Side-chain changes in a minibinder against a Solibacillus hydrolase

The target was an alpha/beta fold hydrolase from Solibacillus.

Target sequence: MIYFDEYGDRNKPTILLLHGASAVDTFTQQYQLLHNYHLIVPHLYGAGESVAVTYDPHKLKQEILELVKSLNKPSIRIMGHSIGAQLAVMLVAENPELFSRAVFLSAWVHPNEKTIRMYCKTASVTFKLLRYKWVVKLQAKYWNYTKKQSDYMADYARKLTVENYQAFFKATMNIKDYPEFYDVTIPMLAICGQRESKEIKSSLELLGQNACCKTMVLPKAGHDFPMRCASGLNPILESFFDETIK

Starting minibinder: GRRMDYDGESEGEVIAENEALRQDFADLGRENRDAQENGELENLDEFIAQIQEIVDTFDDLIDVIANSNDADRVEDLVFQIPEIINERMLPV

Modelled complex:
Amino acid sequence: MIYFDEYGDRNKPTILLLHGASAVDTFTQQYQLLHNYHLIVPHLYGAGESVAVTYDPHKLKQEILELVKSLNKPSIRIMGHSIGAQLAVMLVAENPELFSRAVFLSAWVHPNEKTIRMYCKTASVTFKLLRYKWVVKLQAKYWNYTKKQSDYMADYARKLTVENYQAFFKATMNIKDYPEFYDVTIPMLAICGQRESKEIKSSLELLGQNACCKTMVLPKAGHDFPMRCASGLNPILESFFDETIK
Amino acid sequence: GRRMDYDGESEGEVIAENEALRQDFADLGRENRDAQENGELENLDEFIAQIQEIVDTFDDLIDVIANSNDADRVEDLVFQIPEIINERMLPV
């Protein structure tokens, strides 16, 4: 079974939290807000305790389904960020009966091949930048990470390979392969930041074509808005998961 | 004790990394010029310029620390780098 972190009382309603690429701590600024929930945070391939496993969303999806089914709950809530949002879309599309509410943060679900080639081509340079100790230190400070979190991020960054970094981009899902998403009737919320790329913004529009999926753009927010914009994001999540937003 | 923790580096190491990174950016642009002109690859100019801005900003940070160590200036420079990285460079 995939390695996962677990928080809160197991008897409370469960939220499955699917983090972004290489960022197991994506949602730590949401944990206190979500204190009335049981939180499950699997370490996705290429991150944390799974850092050595090359990202393969189809194999990962099956391991996450095994975890969800092992909880023995009639349905759970799900939230994903970035590649975790891609996985959440796929899981909800294929298994709508397992989920009661879904949140998709910064989901990229309609890849352009030129854009994928750009990210893969630039990866040899951006990979080095993201691993430099001074960059990791600045990023941790920017995200208000504790020393323990910063140390973990630095250790995992050192273990990541360029090939595993490229795998995140190469494995980007396409919503055209999941037409059943548009038949899903559970309440869903998709959010992206105002400063995000055209690919993320157009993906938000595609998700919003499901009548049960509300969309939102957070002002002045970038791709990392769970870490940087918690004050704007957290009340929205509280209202949505507590079923006070329709 | 230990040296600076595992997310720290010496000034000399950072300077060397930045010089290598500048060369990598120039090489990336040169090596992919034809693909960009042929429409086979997205135009890299904006991306390269933003990476160059990161490197230049960190060089400014080193200079500020070495010369004045102005706390307000240091704080401003420290946050410019992750802003560029997170807003423009990370879609996953």
């Amino acid at each position: 079974m995939i390695y996962f972190d677990e928080y809160g009382d197991r008897n409370k309603p469960t939220i499955l939290l699917l983090h972004g690429a290489s960022a197991v701590d994506t949602f730590t600024q949401q944990y206190q807000l979500l204190h009335n929930y049981h939180l499950i945070v699997p370490h996705l391939y290429g991150a944390g305790e799974s850092v050595a496993v090359t990202y393969d969303p189809h194999k990962l999806k099956q391991e996450i389904l095994e975890l969800v089914k092992s909880l023995n709950k009639p349905s759970i809530r799900i939230m994903g960020h970035s590649i975790g949002a891609q996985l959440a879309v796929m899981l909800v599309a294929e298994n709508p009966e397992l989920f009661s509410r879904a949140v998709f943060l910064s989901a990229w679900v309609h890849p352009n091949e030129k854009t994928i080639r750009m990210y893969c081509k630039t990866a040899s340079v951006t990979f080095k930048l993201l691993r430099y100790k001074w960059v990791v230190k600045l990023q941790a400070k920017y995200w208000n990470y504790t020393k323990k979190q910063s140390d973990y991020m630095a250790d995992y960054a050192r273990k990541l390979t360029v090939e595993n970094y490229q795998a995140f981009f190469k494995a980007t899902m396409n919503i055209k392969d999941y037409p059943e998403f548009y038949d899903v009737t559970i309440p869903m919320l998709a959010i992206c930041g105002q400063r995000e790329s055209k690919e993320i913004k157009s993906s938000l529009e595609l998700l919003g074509q499901n009548a049960c999926c509300k969309t939102m753009v957070l002002p002045k927010a970038g791709h990392d808005f769970p870490m940087r914009c918690a004050s704007g994001l957290n009340p929205i999540l509280e209202s949505f998961f507590d079923e006070t937003i329709k | 004790g230990r040296r600076m923790d595992y997310d720290g580096e010496s000034e000399g190491e950072v300077i060397a990394e930045n010089e290598a990174l500048r060369q990598d950016f120039a090489d990336l642009g040169r090596e992919n010029r034809d693909a960009q002109e042929n429409g086979e690859l997205e135009n890299l100019d904006e991306f390269i310029a933003q990476i160059q801005e990161i490197v230049d900003t960190f060089d400014d940070l080193i200079d500020v620390i070495a010369n004045s160590n102005d706390a307000d200036r240091v704080e401003d420079l420290v946050f410019q780098i992750p802003e560029i990285i997170n807003e423009r460079m990370l879609p996953v």

Every structure and binding outcome described here was predicted by computation, and none was measured.

The first mutant combined Y6→H, N32→E and G39→Y. In the binder's loops, Y6 had hydrogen-bonded to target D151 and the G39 backbone to target K114, while N32 in helix 1 grazed target K121. The mutant was predicted to bind far worse than the starting design, which remained the current lead. It could not be placed reliably on the target, so no contacts explained the loss.

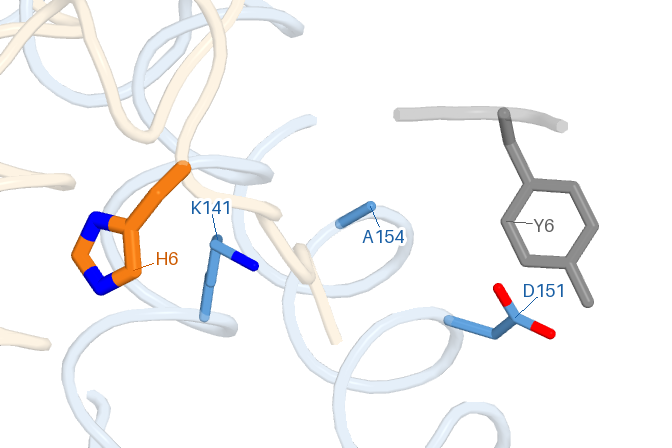
Y6→H overlaid on the earlier pose near target K141, D151 and A154, with the old side chain gray, the new one orange and target residues blue. The close-ups each come from a single predicted structure, whose polar contacts are dashed; a bond that most other predictions lack is treated as absent in the text.

Next came D24→I, N86→V and V92→A. Binder D24 in helix 1 had formed a salt bridge with target K128, and N86 in helix 3 had hydrogen-bonded to target Q139 and D224. The terminal V92 had nestled among target A21, I83, W108 and F169. The calculation strongly disfavored this mutant and gave no dependable pose. Losing polar partners and shrinking a hydrophobic anchor could each have contributed.

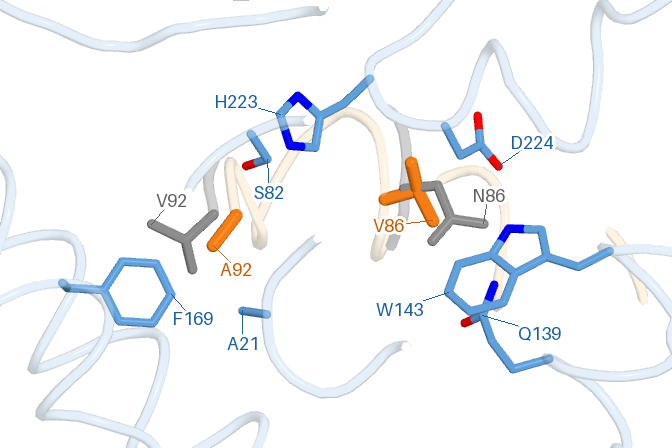
V92→A and N86→V with target A21, S82, Q139, W143, F169, H223 and D224.

The single change E17→Y replaced a helix 1 glutamate that lay against target Y132 and hydrogen-bonded to target W134. The modelled interaction got much stronger, and this mutant became the current lead. Tyrosine kept the Y132 contact without the hydrogen bond, and the binder shifted. Its L21 and F25 reached target K128 and T126, respectively, and its E31 paired with target K121, while its D24, E42 and L44 lost some packing. The benefit probably came from this reseating, perhaps helped by removing a charge beside aromatic rings.

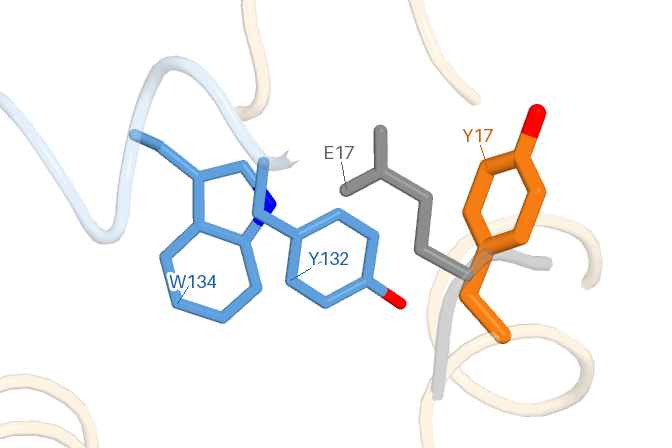
E17→Y with target Y132 and W134.

M4→F altered a residue in the binder's opening loop that only brushed target W134. The prediction was essentially unchanged, and the change was not kept. Phenylalanine settled against target W134 and L138, but the added contact brought no evident benefit.

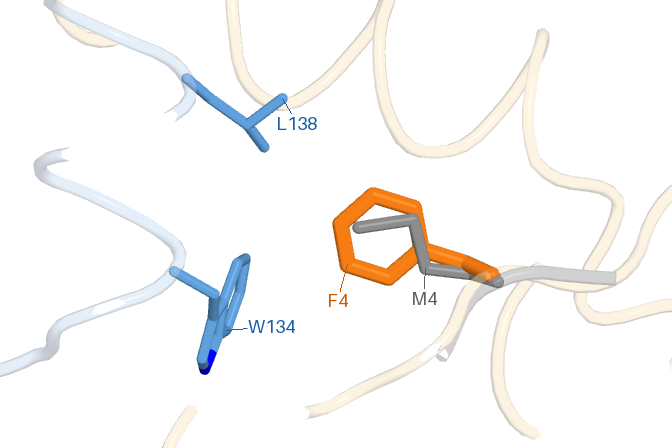
M4→F with target W134 and L138.

Another mutant carried F25→S, E75→A and P82→R. Binder F25 in helix 1 had covered target V125 and T126. In helix 3, E75 had touched target L138 and paired with target K141, while P82 skimmed target Q139. This combination came out far behind the current lead in the prediction. With no trustworthy pose, the lost ring, the lost salt bridge and the new positive charge all remained possible causes.

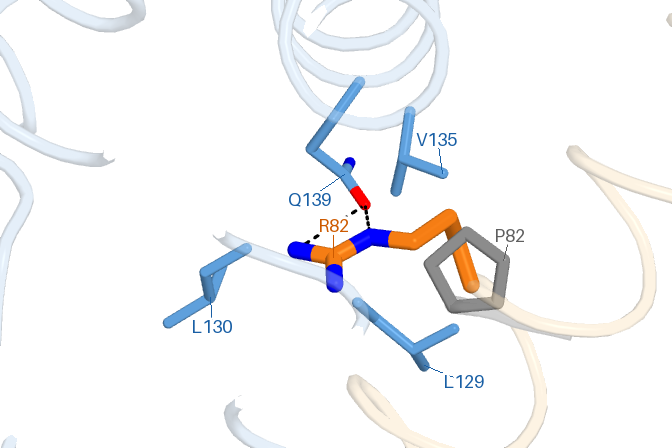
P82→R with target L129, L130, V135 and Q139.

E87→Q neutralized a helix 3 glutamate that formed salt bridges with target R195 and R228 and a hydrogen bond with target Y142, but also sat near the negative target D224. The mutant was level with the current lead by the score and was set aside. Glutamine hydrogen-bonded to Y142 and R195 and retained a backbone bond to target H223. Relief of charge repulsion may have offset the missing salt bridges.

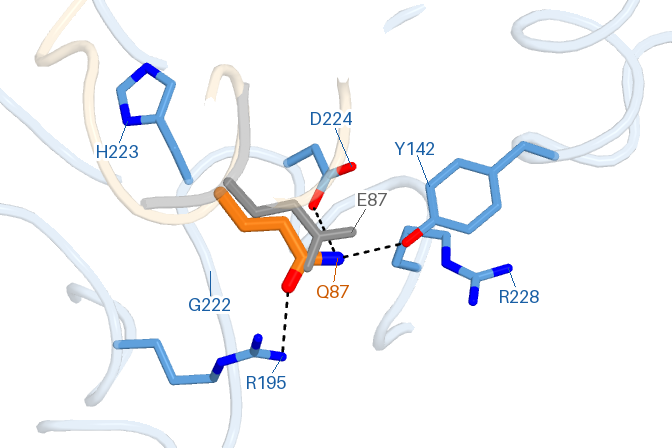
E87→Q with target Y142, R195, G222, H223, D224 and R228.

I81→L, M89→K and V92→A were made together. In helix 3, I81 had touched target L129, and the M89 backbone had bonded to target Y119. Binder V92 had rested among target W108, F168 and F169. Predicted binding was much worse. The leucine found no lasting partner, the lysine kept the backbone bond, and the alanine lost the aromatic contacts, although its backbone bonded to target S82 and H223. A methyl group was plausibly too small for that pocket, but V92→A was never tested alone.

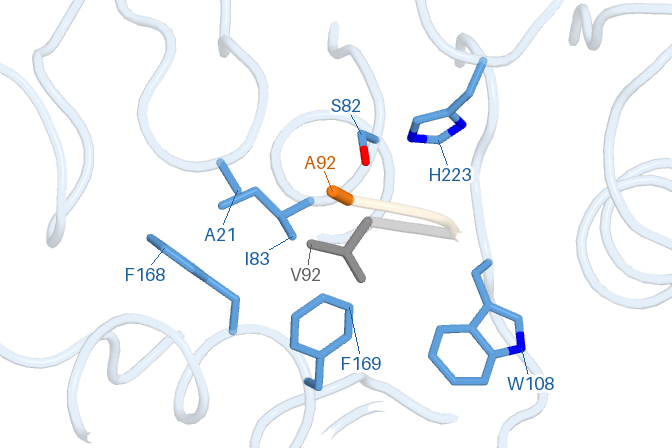
V92→A with target residues including S82, W108, F168, F169 and H223.

E87→Q reappeared alongside L41→I and F58→L. Binder E87 had paired with the two target arginines, loop residue L41 had leaned on target K114 and M118, and F58 in helix 2 had scarcely reached target L129. The calculation showed no real preference, so the current lead stood. Isoleucine kept the same partners, glutamine again hydrogen-bonded to target R195, and L58 made no persistent contact. The substitutions apparently preserved what mattered.

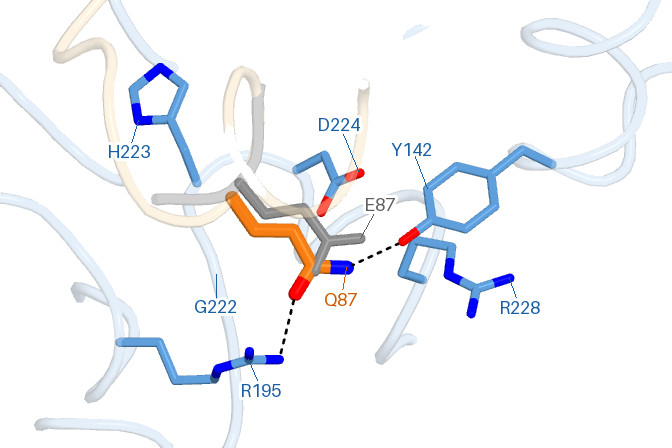
E87→Q in the triple mutant, with target Y142, R195, G222, H223, D224 and R228.

The following mutant joined N32→Y, F58→L and V74→I, one in each helix. Binder N32 and F58 had made only glancing contact with target M118 and L129, respectively, and V74 had no stable partner. It came out about even in the prediction and was not carried forward. Tyrosine lay against M118 and hydrogen-bonded to that residue's backbone and to target T122, while the other two residues made little or no contact. Why the extra bonds did not help was unclear.

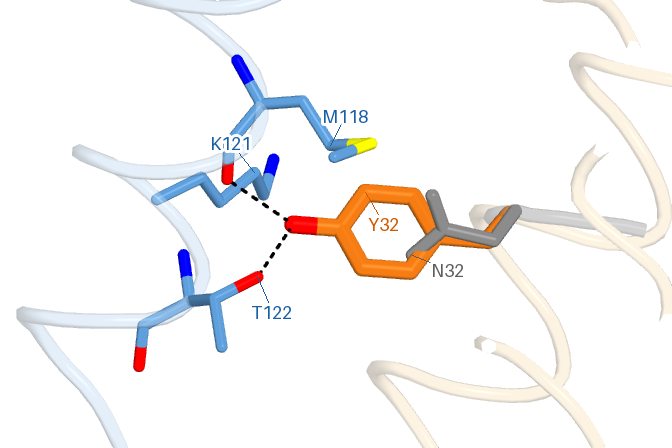
N32→Y with target M118, K121 and T122.

P82→K, on its own, replaced the helix 3 proline that just reached target Q139. The mutant was far inferior to the current lead by the score. Lysine touched target W143, hydrogen-bonded to target Y145 and formed a salt bridge with target D224. Meanwhile, binder E87 lost its contact with D224 and its salt bridge to target R228. The new bonds may have been outweighed by this disturbance and by the cost of stripping water from a charged group.

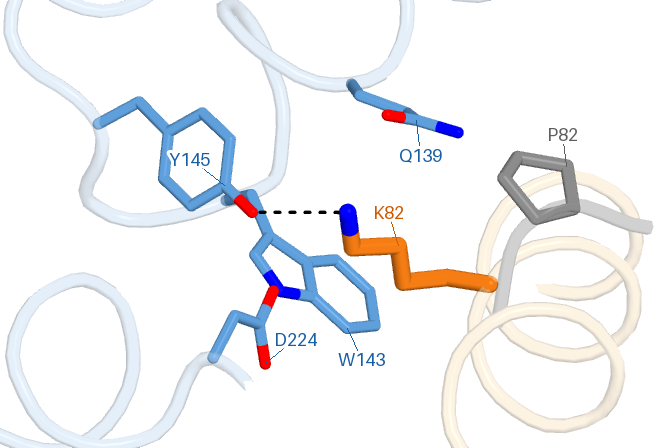
P82→K with target Q139, W143, Y145 and D224.

F25→L exchanged the helix 1 ring lying over target V125 and T126 for a smaller hydrophobic group. The modelled interaction became much weaker. Leucine held no consistent contact, and the surrounding packing rearranged, with binder L21 losing target K128 and binder L28 losing target T122. Hydrophobicity alone seemed insufficient here, and the reach and broad face of phenylalanine probably mattered.

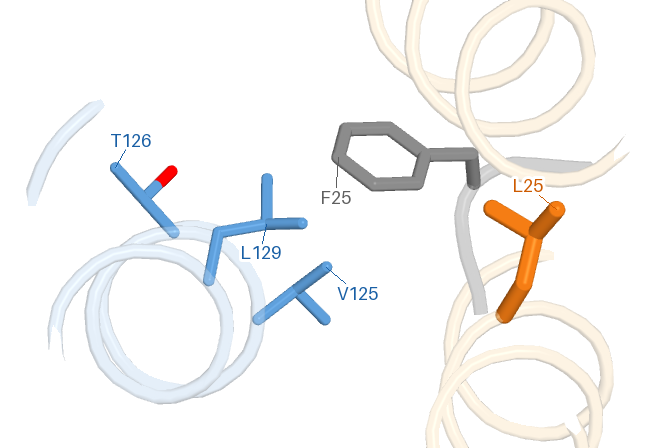
F25→L with target V125, T126 and L129.

E9→Q, L21→T and V78→L followed. Binder loop residue E9 had grazed target W134, L21 in helix 1 had fitted against target K128, L129 and Y132, and V78 in helix 3 against target W134, V135 and L138. This mutant was predicted to bind worse. Glutamine gained contact with Y132 and a hydrogen bond to W134, but threonine hardly reached its neighbors and leucine lost V135. Poorer nonpolar packing likely outweighed the gain in the loop.

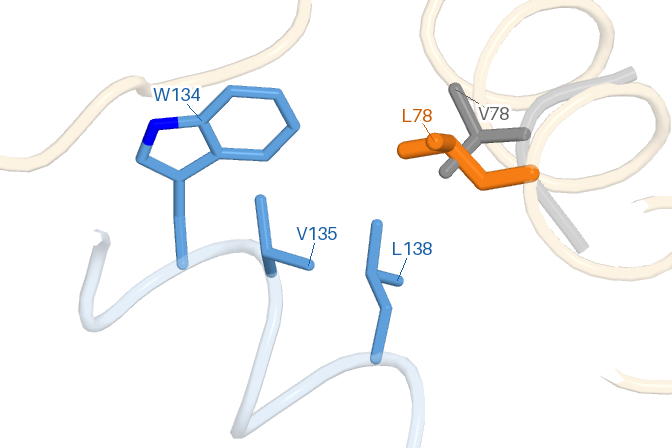
V78→L with target W134, V135 and L138.

A further mutant contained E9→K, F79→V and R88→L. Besides the light touch of E9 on target W134, the old contacts came from helix 3, where F79 met target Y142 and R88 lay against target R195 while sharing a backbone bond with target S197. The set was heavily disfavored by the calculation. Valine still reached Y142 and added target L138, but K9 and L88 made almost no contact, and salt bridges to target K137 and K141 disappeared. These scattered losses could not be assigned to any one change.

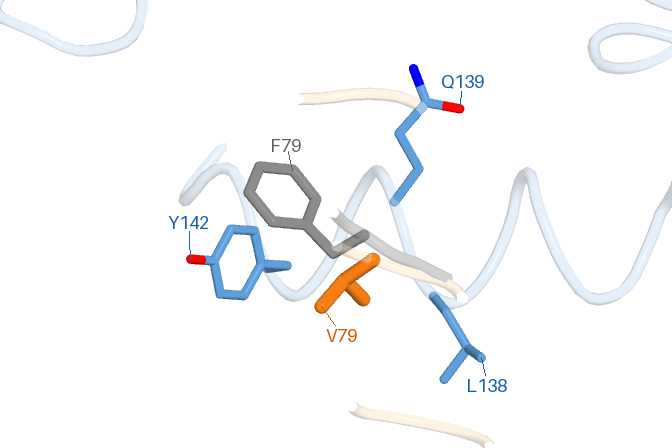
F79→V with target L138, Q139 and Y142.

D7→N, L21→I and L28→D were then combined. Binder loop residue D7 had paired with target K137. In helix 1, L21 had contacted target K128, L129 and Y132, and L28 had rested on target K121 and T122. The mutant fell far behind in the prediction, with no credible bound arrangement. A carboxylate in place of a packing leucine was a reasonable suspect, as were the lost salt bridge and isoleucine's different shape.

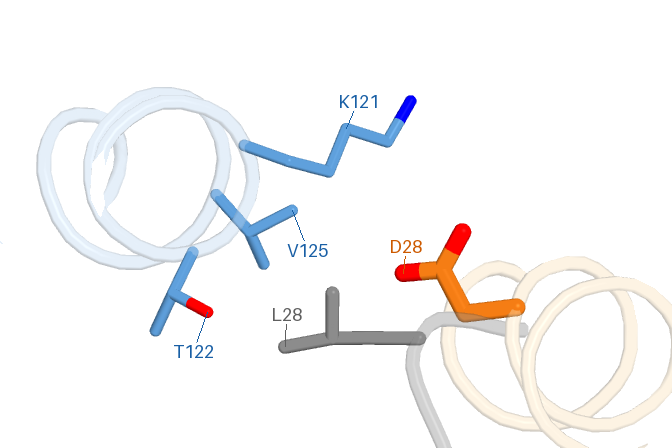
L28→D overlaid on the earlier pose, with target K121, T122 and V125.

Y17→N, L41→M and P82→F were applied to the current lead, which still carried only E17→Y. Binder Y17 had touched target Y132, L41 had met target K114 and M118, and P82 had brushed target Q139. The mutant was predicted to bind better, and all three changes were kept. Asparagine and methionine retained their predecessors' partners, while phenylalanine spread across target V135, L138, Q139 and Y142. Filling this largely nonpolar patch without a charge was a likely source of the gain, consistent with the poor results for lysine and arginine there, although no mutant isolated it.

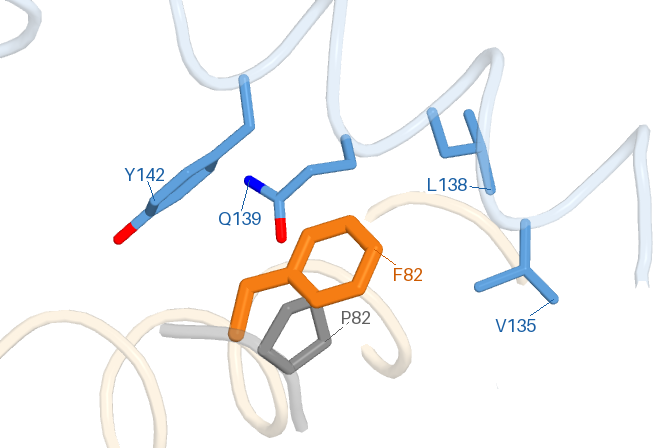
P82→F with target V135, L138, Q139 and Y142.

This mutant was the best design overall and was predicted to bind far better than the start, from which it differed by E17→N, L41→M and P82→F.

Final sequence: GRRMDYDGESEGEVIANNEALRQDFADLGRENRDAQENGEMENLDEFIAQIQEIVDTFDDLIDVIANSNDADRVEDLVFQIFEIINERMLPV

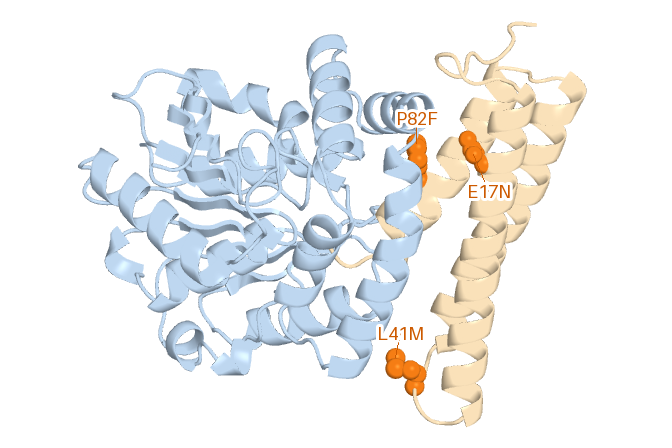
The final complex, with the target pale blue, the binder pale orange and side chains that differ from the start as orange spheres.

The predictions favored a binder with well-fitted hydrophobic groups in three regions. In helix 1, L21, F25 and L28 covered the target from K121 to Y132, with the clearest evidence for phenylalanine at 25. In helix 3, V78, F79 and a large uncharged residue at 82 covered the surface around target L138 and Y142. At the tail, L90, P91 and V92 met the aromatic cluster of target W108, Y119, F168 and F169. Around these regions, binder D7, D24, E31 and E75 paired with target lysines.

Both improved designs had a neutral residue at binder position 17, while position 41 accommodated leucine, isoleucine or methionine, and position 87 glutamate or glutamine. The calculations argued against shrinking F25 or placing a positive charge at 82 and, less directly, against smaller or polar residues at 21, 28 and 92. Extra contacts from positions 4 and 32 offered no clear predicted advantage.